# Side-chain changes in a nanobody designed against leucine-rich repeat-containing protein 7

A leucine in a strand of the target, leucine-rich repeat-containing protein 7, lay backbone to backbone with CDR3 of the starting nanobody, while a nearby helix faced the framework and CDR2. All structures and binding effects described here were computed, and none was measured.

Target sequence: MTTKRKIIGRLVPCRCFRAEEEVISVLDYSHCSLQHVPKEVYSFERSLEELYLDANQIDELPKPLFGCQALRKLSVPDNDLSSLPTTIASLVNLRELDISKNGKHSTCECRA

Starting nanobody: QVQLQESGGGLVQAGGSLRLSCAASGSISSNNIMGWYRQAPGKQRELLASILSKDMIYYADSVKDRFTISRDNAKNTVYLQINSLKPEDTAVYYCNSILMDYRAPSQMYWGQGTQVTVSS

Co-folded model of the target and the binder:
Amino acid sequence: MTTKRKIIGRLVPCRCFRAEEEVISVLDYSHCSLQHVPKEVYSFERSLEELYLDANQIDELPKPLFGCQALRKLSVPDNDLSSLPTTIASLVNLRELDISKNGKHSTCECRA
Amino acid sequence: QVQLQESGGGLVQAGGSLRLSCAASGSISSNNIMGWYRQAPGKQRELLASILSKDMIYYADSVKDRFTISRDNAKNTVYLQINSLKPEDTAVYYCNSILMDYRAPSQMYWGQGTQVTVSS
């Protein structure tokens, strides 16, 4: 029987909690004014299935994130990403990826 | 709607080579990350290589220097050249496409796989 715990945390200004001995499968850092993916995410690389980073100021997804092989959902809309590394393909269980509302601007909506 | 079809697998002796192909049907843009993966019985699927462009390629350490990924946009096809094959390379090889879009959630497509069997 698999037991999952959902923990939703905020880092700044909300350093709410950290559960180091629990199996953490969901982390939600939405609206936390983050400039970087929190390092504590990587402590859960074996169990993390969903990561929400909505509405922050993150400008890159660092390589350690792609070691979180259990990830099924990565939500990073409304941030400052300008590119994704091809190593995102290493997330073999990933089924949902949201990187909408990223980039410097929609400098034009022209796609031709 | 993208459909992926792998081919080029088969039985090969250790030390041999194969060229795997993944043909895509439907609309493919240059904003796709294409990847090759494998899954041996009882193991998790692992990424071998991924490519966005000639200058943006990744290889897993386990296959560096033996495998080469490339893509031909005119044919909507991605290739994996697999050289110096060993029995531990025996697996089903899968192609994947990640349709990246900064305006909407991304979509992911998998092929059905092609068997590679390496005999000693």
């Amino acid at each position: 029987m698999t037991t999952k715990r959902k923990i939703i945390g905020r880092l700044v200004p909300c350093r709410c909690f950290r559960a180091e001995e629990e199996v953490i499968s969901v982390l939600d850092y939405s609206h936390c004014s983050l400039q970087h993916v929190p390092k504590e995410v990587y402590s859960f690389e074996r169990s993390l299935e969903e990561l929400y980073l909505d509405a922050n100021q993150i400008d890159e997804l660092p390589k350690p994130l792609f070691g979180c092989q259990a990830l099924r959902k990565l939500s990073v809309p409304d941030n400052d990403l300008s590119s994704l590394p091809t190593t995102i393909a290493s997330l073999v269980n990933l089924r949902e990826l949201d990187i909408s509302k990223n980039g410097k601007h929609s400098t034009c909506e022209c796609r031709a | 709607q993208v459909q992926l079809q792998e081919s080029g697998g088969g039985l090969v002796q250790a030390g041999g080579s194969l060229r795997l192909s993944c043909a895509a049907s439907g609309s493919i843009s240059s904003n796709n990350i294409m990847g090759w993966y494998r899954q041996a019985p009882g193991k998790q699927r692992e990424l071998l290589a991924s490519i966005l462009s000639k200058d943006m390629i990744y290889y897993a350490d386990s296959v560096k220097d033996r495998f080469t990924i490339s893509r031909d946009n005119a044919k909507n096809t991605v290739y994996l050249q697999i050289n110096s094959l060993k029995p531990e390379d025996t697996a089903v090889y899968y192609c994947n496409s990640i349709l990246m879009d900064y305006r909407a959630p991304s979509q992911m497509y998998w092929g059905q796989g092609t068997q590679v069997t390496v005999s000693s």

Numbering is sequential along each chain and follows no antibody scheme. The leucine was target L97, and the helix spanned target T86 to S90. Every change was made in the binder, and each variant was built on and compared with the reference, the best design up to that point.

## 1. K54->D/A104->G

The variant K54->D/A104->G was predicted to boost binding and became the reference. CDR2 position 54 had no stable target contact with either charge. In CDR3, A104 had grazed target S100, and glycine grazed both D98 and S100. These faint contacts did not explain the gain.

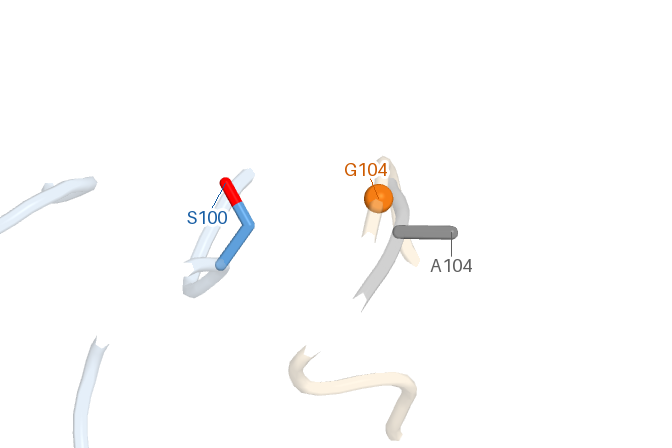
Binder A104->G beside target S100, with the old side chain in gray, the new one in orange and the target in blue. Each close-up shows one of several predicted models, with close polar atoms joined by dashes; the text goes by what most predictions agree on, which may be fewer bonds.

## 2. P105->L

P105->L was predicted to diminish binding sharply and was dropped. The CDR3 proline had only brushed target L97 and D98, yet with leucine the complex could not be modelled reliably. Proline restricts the backbone and may have supported the loop's shape in this particular sequence.

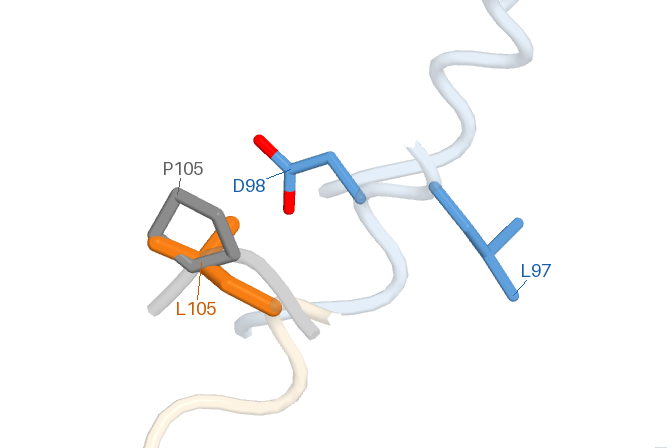
Binder P105->L beside target L97 and D98.

## 3. I57->H/P105->K

I57->H/P105->K greatly diminished predicted binding, leaving the reference unchanged. CDR2 residue I57 had lain at the edge of target T86, and P105 at the edge of L97 and D98. The variant had no dependable placement, so contacts could not explain the loss.

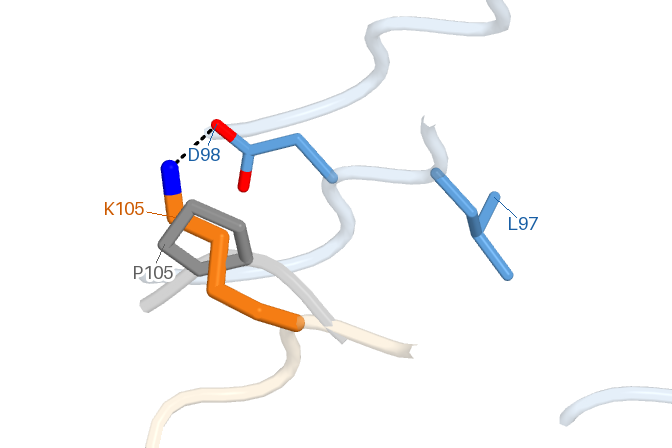
Binder P105->K near target L97 and D98.

## 4. I98->W/M108->W

A steep fall in binding was predicted for I98->W/M108->W, which was discarded. In CDR3, I98 had rested on target A89, and M108 on L94, R95 and E96. No reliable arrangement emerged afterward. One or both indole rings may have been too bulky for these surfaces.

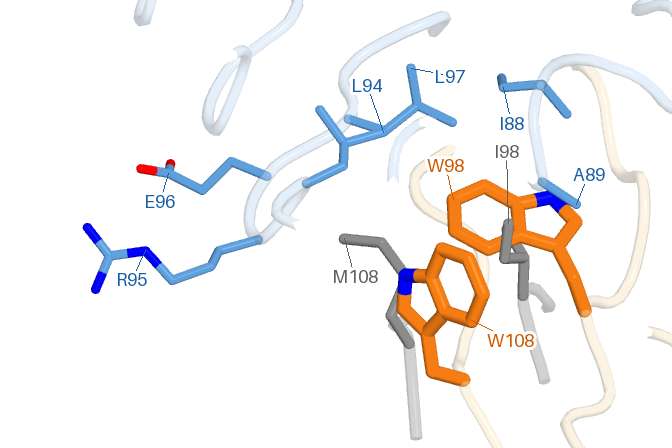
Binder I98->W/M108->W with target I88, A89 and L94 to L97.

## 5. L52->S/M56->E/P105->L/S106->A

Together, L52->S/M56->E/P105->L/S106->A were predicted to boost binding, and all were carried forward. In CDR2, position 52 still only skimmed target T86, while E56 packed against it more closely than methionine had. In CDR3, L105 settled against target D98, and A106 kept serine's packing and backbone hydrogen bond with L97, a bond that needs no hydroxyl.

Elsewhere, binder G104 gained a backbone bond with target I99, and Y102 lost its hold on I99 and K101. Binder I33 reached target L84, and M108 traded E96 for L97. The leucine that had fared badly alone was thus accommodated, possibly because its companion changes let the loop lie differently along the strand.

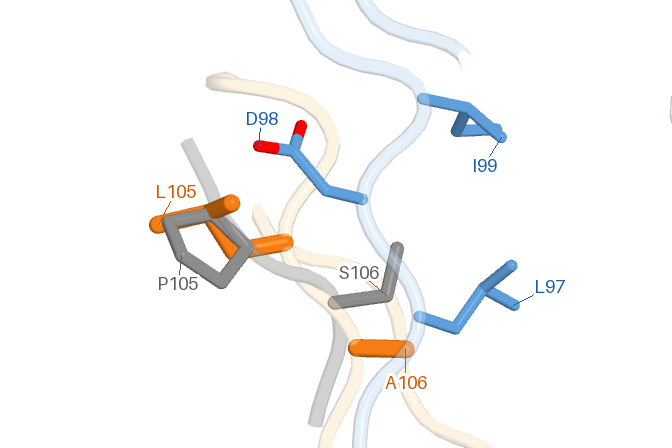
Binder P105->L/S106->A along target L97, D98 and I99.

## 6. Y102->P/M108->F

Y102->P/M108->F boosted predicted binding and gave the next reference. Neither residue at CDR3 position 102 held a lasting contact. F108 kept methionine's contacts with target L94, R95 and L97 and added E96, while binder M100 gained L97. A flat ring plausibly suited the leucines and the aliphatic parts of their charged neighbors, although proline could also have helped by stiffening the loop.

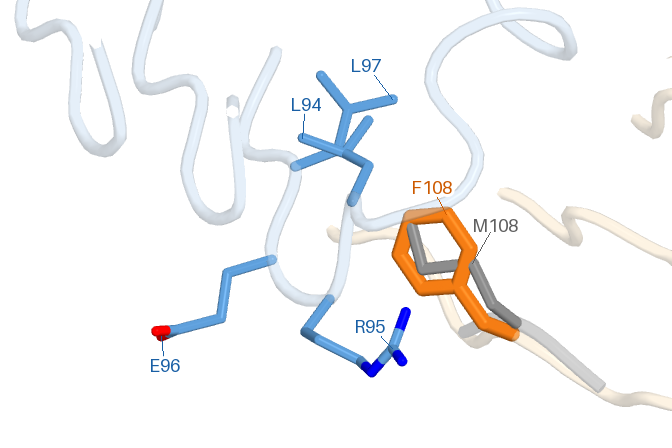
Binder M108->F against target L94, R95, E96 and L97.

## 7. I98->T/R103->N

The CDR3 changes I98->T/R103->N were predicted to diminish binding severely and were not kept. Threonine lost isoleucine's light contact with target I88 and A89. R103 had brushed target S100 and K101, whereas asparagine brushed only S100. Such small differences left the size of the loss unexplained.

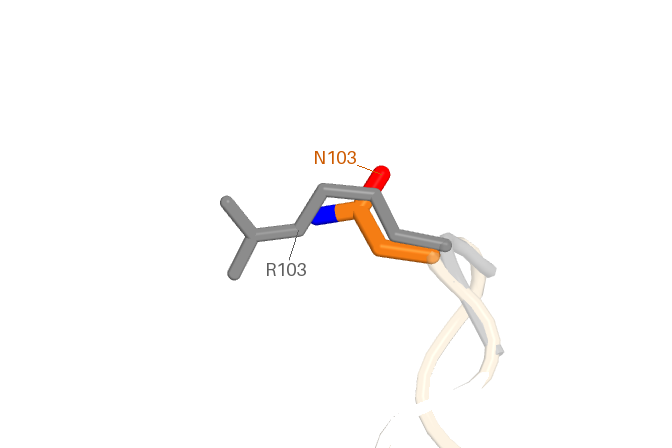
Binder R103->N, with no target residue near enough to be drawn.

## 8. S52->A/D54->E/E56->M/G104->Q

Predicted binding dropped far below the reference with S52->A/D54->E/E56->M/G104->Q, which was set aside. Position 52 still grazed target T86 and position 54 remained unengaged, but M56 packed less closely on T86. Q104 lost glycine's backbone bond with target I99, while binder P102 gained one with K101. Altered strand pairing was a possible cause, though it was not isolated.

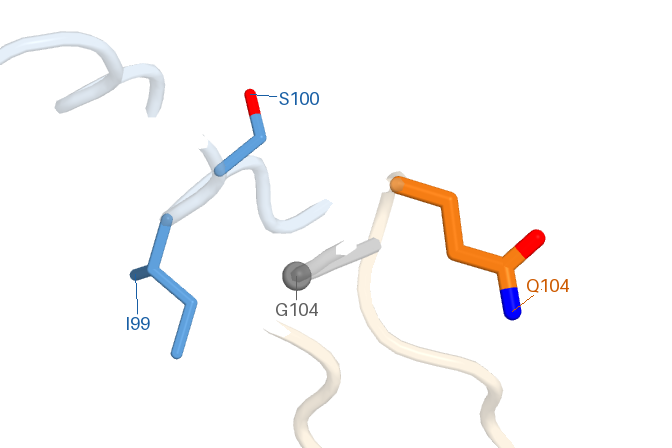
Binder G104->Q beside target I99 and S100.

## 9. E56->Q

E56->Q left predicted binding about the same, so glutamate stayed. The neutral amide loosened this CDR2 position's contact with target T86. In CDR1, I33 exchanged target T86 for A112, and N31 hydrogen-bonded to the A112 backbone. The negative charge at position 56 appeared dispensable.

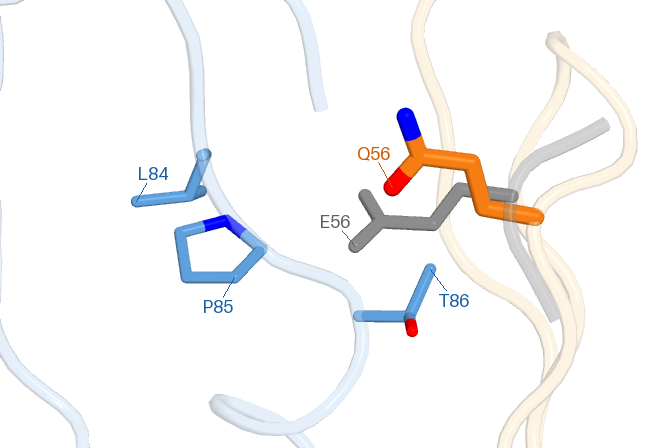
Binder E56->Q near target L84, P85 and T86.

## 10. E56->Q/F108->W

E56->Q/F108->W was predicted to diminish binding greatly and was rejected. Q56 again only skimmed target T86. W108 retained target L94, R95 and L97 but lost E96. Because E56->Q alone had been neutral, tryptophan was the likely cause, perhaps because its larger ring fitted this patch poorly.

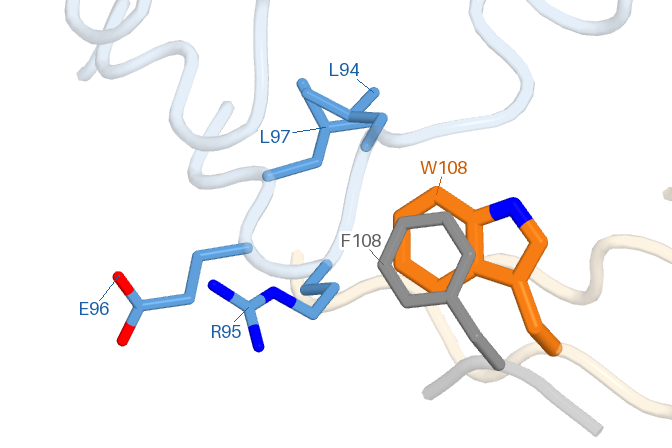
Binder F108->W against target L94, R95, E96 and L97.

## 11. I57->T/A106->F

With I57->T/A106->F, binding was predicted to fall steeply, and the reference stood. I57 had been marginal to target T86, whereas A106 had packed and paired backbones with L97. The variant could not be placed with confidence. A phenyl ring may have crowded the paired strands where serine and alanine had fitted.

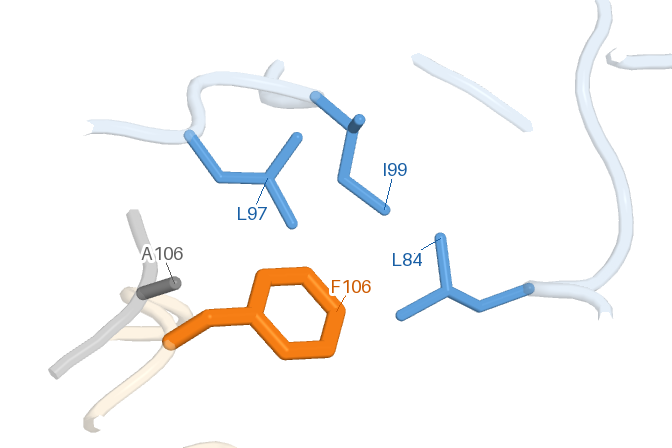
Binder A106->F among target L84, L97 and I99.

## 12. I33->F/D54->Y/M100->W/G104->M

I33->F/D54->Y/M100->W/G104->M strongly diminished predicted binding and was not retained. In CDR1, F33 added target P85 and I88 to L84 and T86, while previously unengaged position 54 hydrogen-bonded to the L84 backbone. W100 kept target I99 but exchanged L97 for S83 and L84, and M104 lost the backbone bond with I99. The added aromatic contacts may have come at the expense of the fit along the strand.

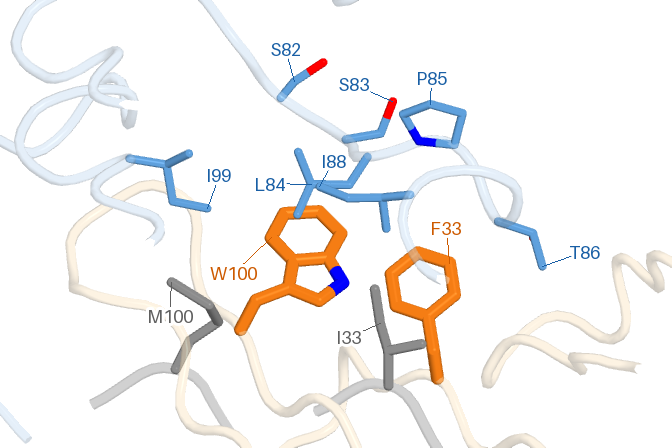
Binder I33->F/M100->W with target S82 to T86, I88 and I99.

## 13. Y58->F

Y58->F made little difference to predicted binding, and tyrosine was retained. Either ring at this CDR2 position lay against target T87, suggesting that the hydroxyl contributed little. Binder N31 gained a hydrogen bond to the target A112 backbone, and binder I33 exchanged T86 for A112.

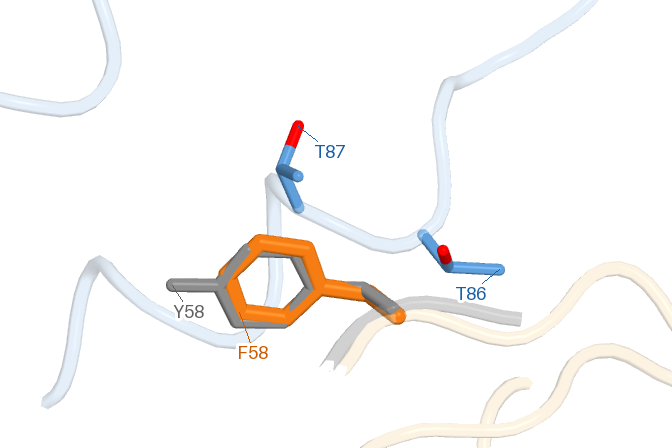
Binder Y58->F beside target T86 and T87.

## 14. I33->Y/F108->D

A large loss of binding was predicted for I33->Y/F108->D, which was dropped. I33 had contacted target L84 and T86, and F108 had covered L94 to L97. No trustworthy complex was obtained for the variant. Placing aspartate against leucines was probably costly, although the larger residue at position 33 may have contributed.

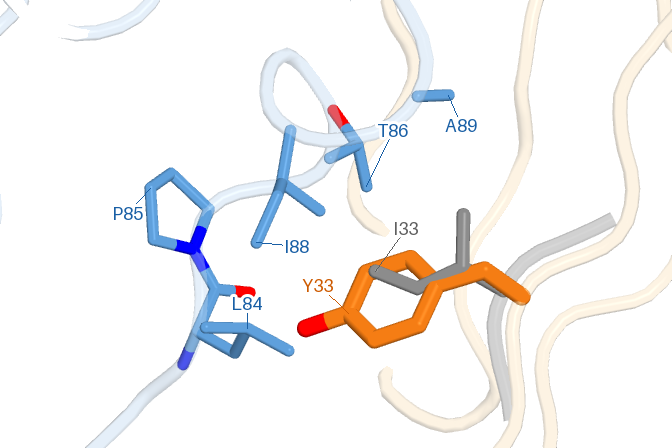
Binder I33->Y, laid onto the earlier design's pose, near target L84, P85, T86, I88 and A89.

## 15. L105->Y/F108->W

L105->Y/F108->W was predicted to diminish binding heavily, so the reference held. Y105 rested on target D98 as leucine had, but W108 kept only L94 from phenylalanine's patch. This agreed with a poor fit for tryptophan, without excluding a cost from tyrosine.

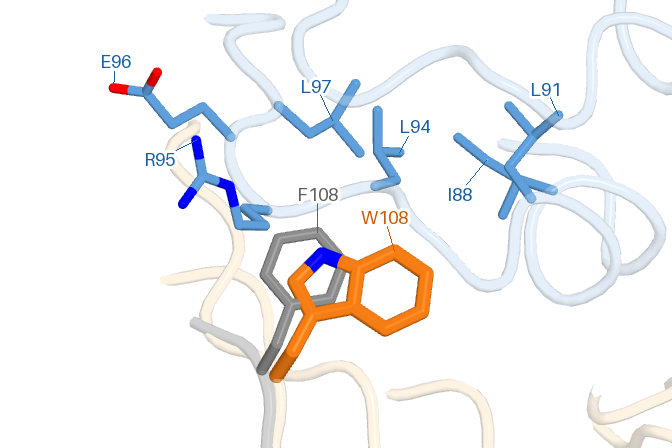
Binder F108->W with target I88, L91 and L94 to L97.

## 16. L105->K

Predicted binding was essentially unchanged by L105->K, and leucine remained. Lysine preserved the packing against target D98 and added a salt bridge to it. Binder N31 and I33 engaged target A112, with I33 leaving T86. The charge pair brought no net benefit, perhaps because shedding water offset its attraction.

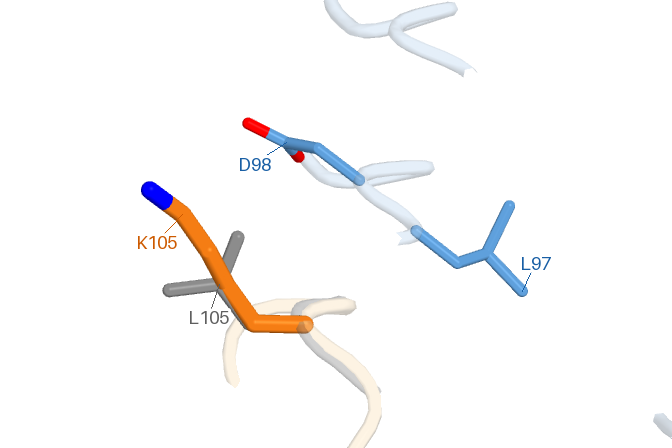
Binder L105->K beside target L97 and D98.

## 17. S52->R/G104->R

S52->R/G104->R was predicted to diminish binding and was not adopted. Where serine had grazed target T86, R52 hydrogen-bonded to the L84 backbone. R104 lost the backbone bond with target I99 and found no stable replacement. Binder P102 and L105 gained target K101 and E96, respectively, while binder I33 lost T86 and M100 lost L97. The loop again appeared to shift when glycine was replaced.

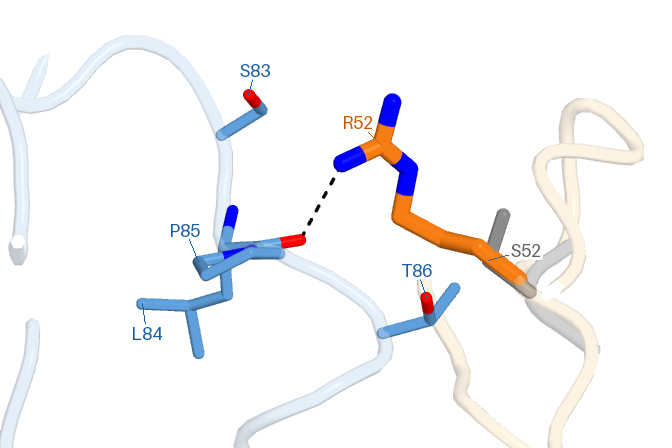
Binder S52->R near target S83, L84, P85 and T86.

## 18. M100->I

M100->I was predicted to boost binding and was kept. In CDR3, isoleucine maintained methionine's packing against target I99 but gave up L97. In CDR1, the S30 backbone hydrogen-bonded to target R111, and N31 packed against R111 and bonded to the A112 backbone. The shorter, branched side chain may have let the nanobody settle closer to the target's C-terminal end.

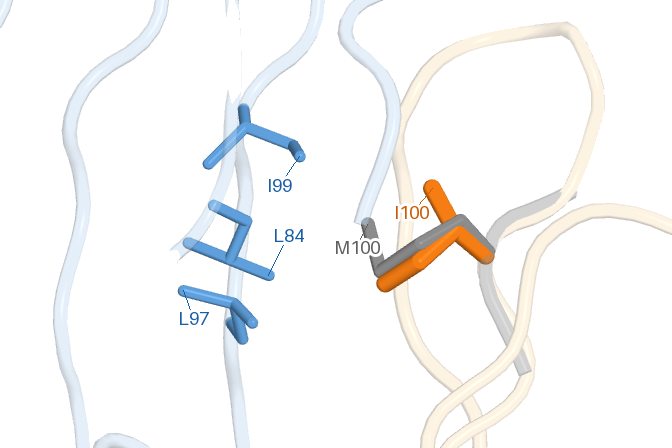
Binder M100->I among target L84, L97 and I99.

## The resulting design and the target's preferences

Variant 18 was the best overall, with predicted binding far above that of the start. It carried L52->S/K54->D/M56->E/M100->I/Y102->P/A104->G/P105->L/S106->A/M108->F, and its interface was modelled with confidence.

Final sequence: QVQLQESGGGLVQAGGSLRLSCAASGSISSNNIMGWYRQAPGKQRELLASISSDDEIYYADSVKDRFTISRDNAKNTVYLQINSLKPEDTAVYYCNSILIDPRGLAQFYWGQGTQVTVSS

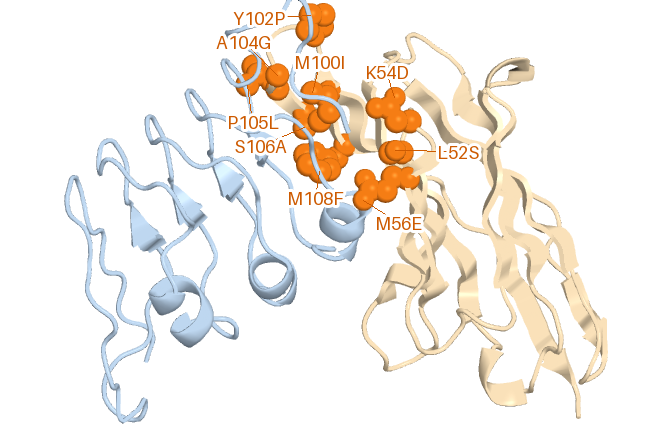
The whole final complex, with the target in pale blue, the binder in pale orange and side chains that differ from the start as orange spheres.

The predictions favored a CDR3 paired with the target strand through small residues: binder G104 bonded to the backbone of target I99 and S100, and binder A106 to that of L97. Around them, moderately sized hydrophobic side chains were preferred, with I100 against target I99 and F108 across target L94 to L97. In the later loop, position 105 accepted leucine or lysine against target D98.

The target helix was held by framework residues Y37, L47 and S50, which were never varied, and by CDR2, where position 58 accepted tyrosine or phenylalanine and position 56 glutamate or glutamine. Small polar residues met the target's tail. Binder S30, N31, S52 and S53 hydrogen-bonded within target C110 to A112, and D54 formed a salt bridge with R111, while binder I33 packed against A112.

The predictions argued most clearly against tryptophan at binder position 108. They also disfavored variants with aspartate there, long side chains at 104, phenylalanine at 106, aromatics at 33 or 100, or replacements of I98, although each of these came with other changes. Overall, they favored preserving the close fit along the strand over adding bulk for extra contacts.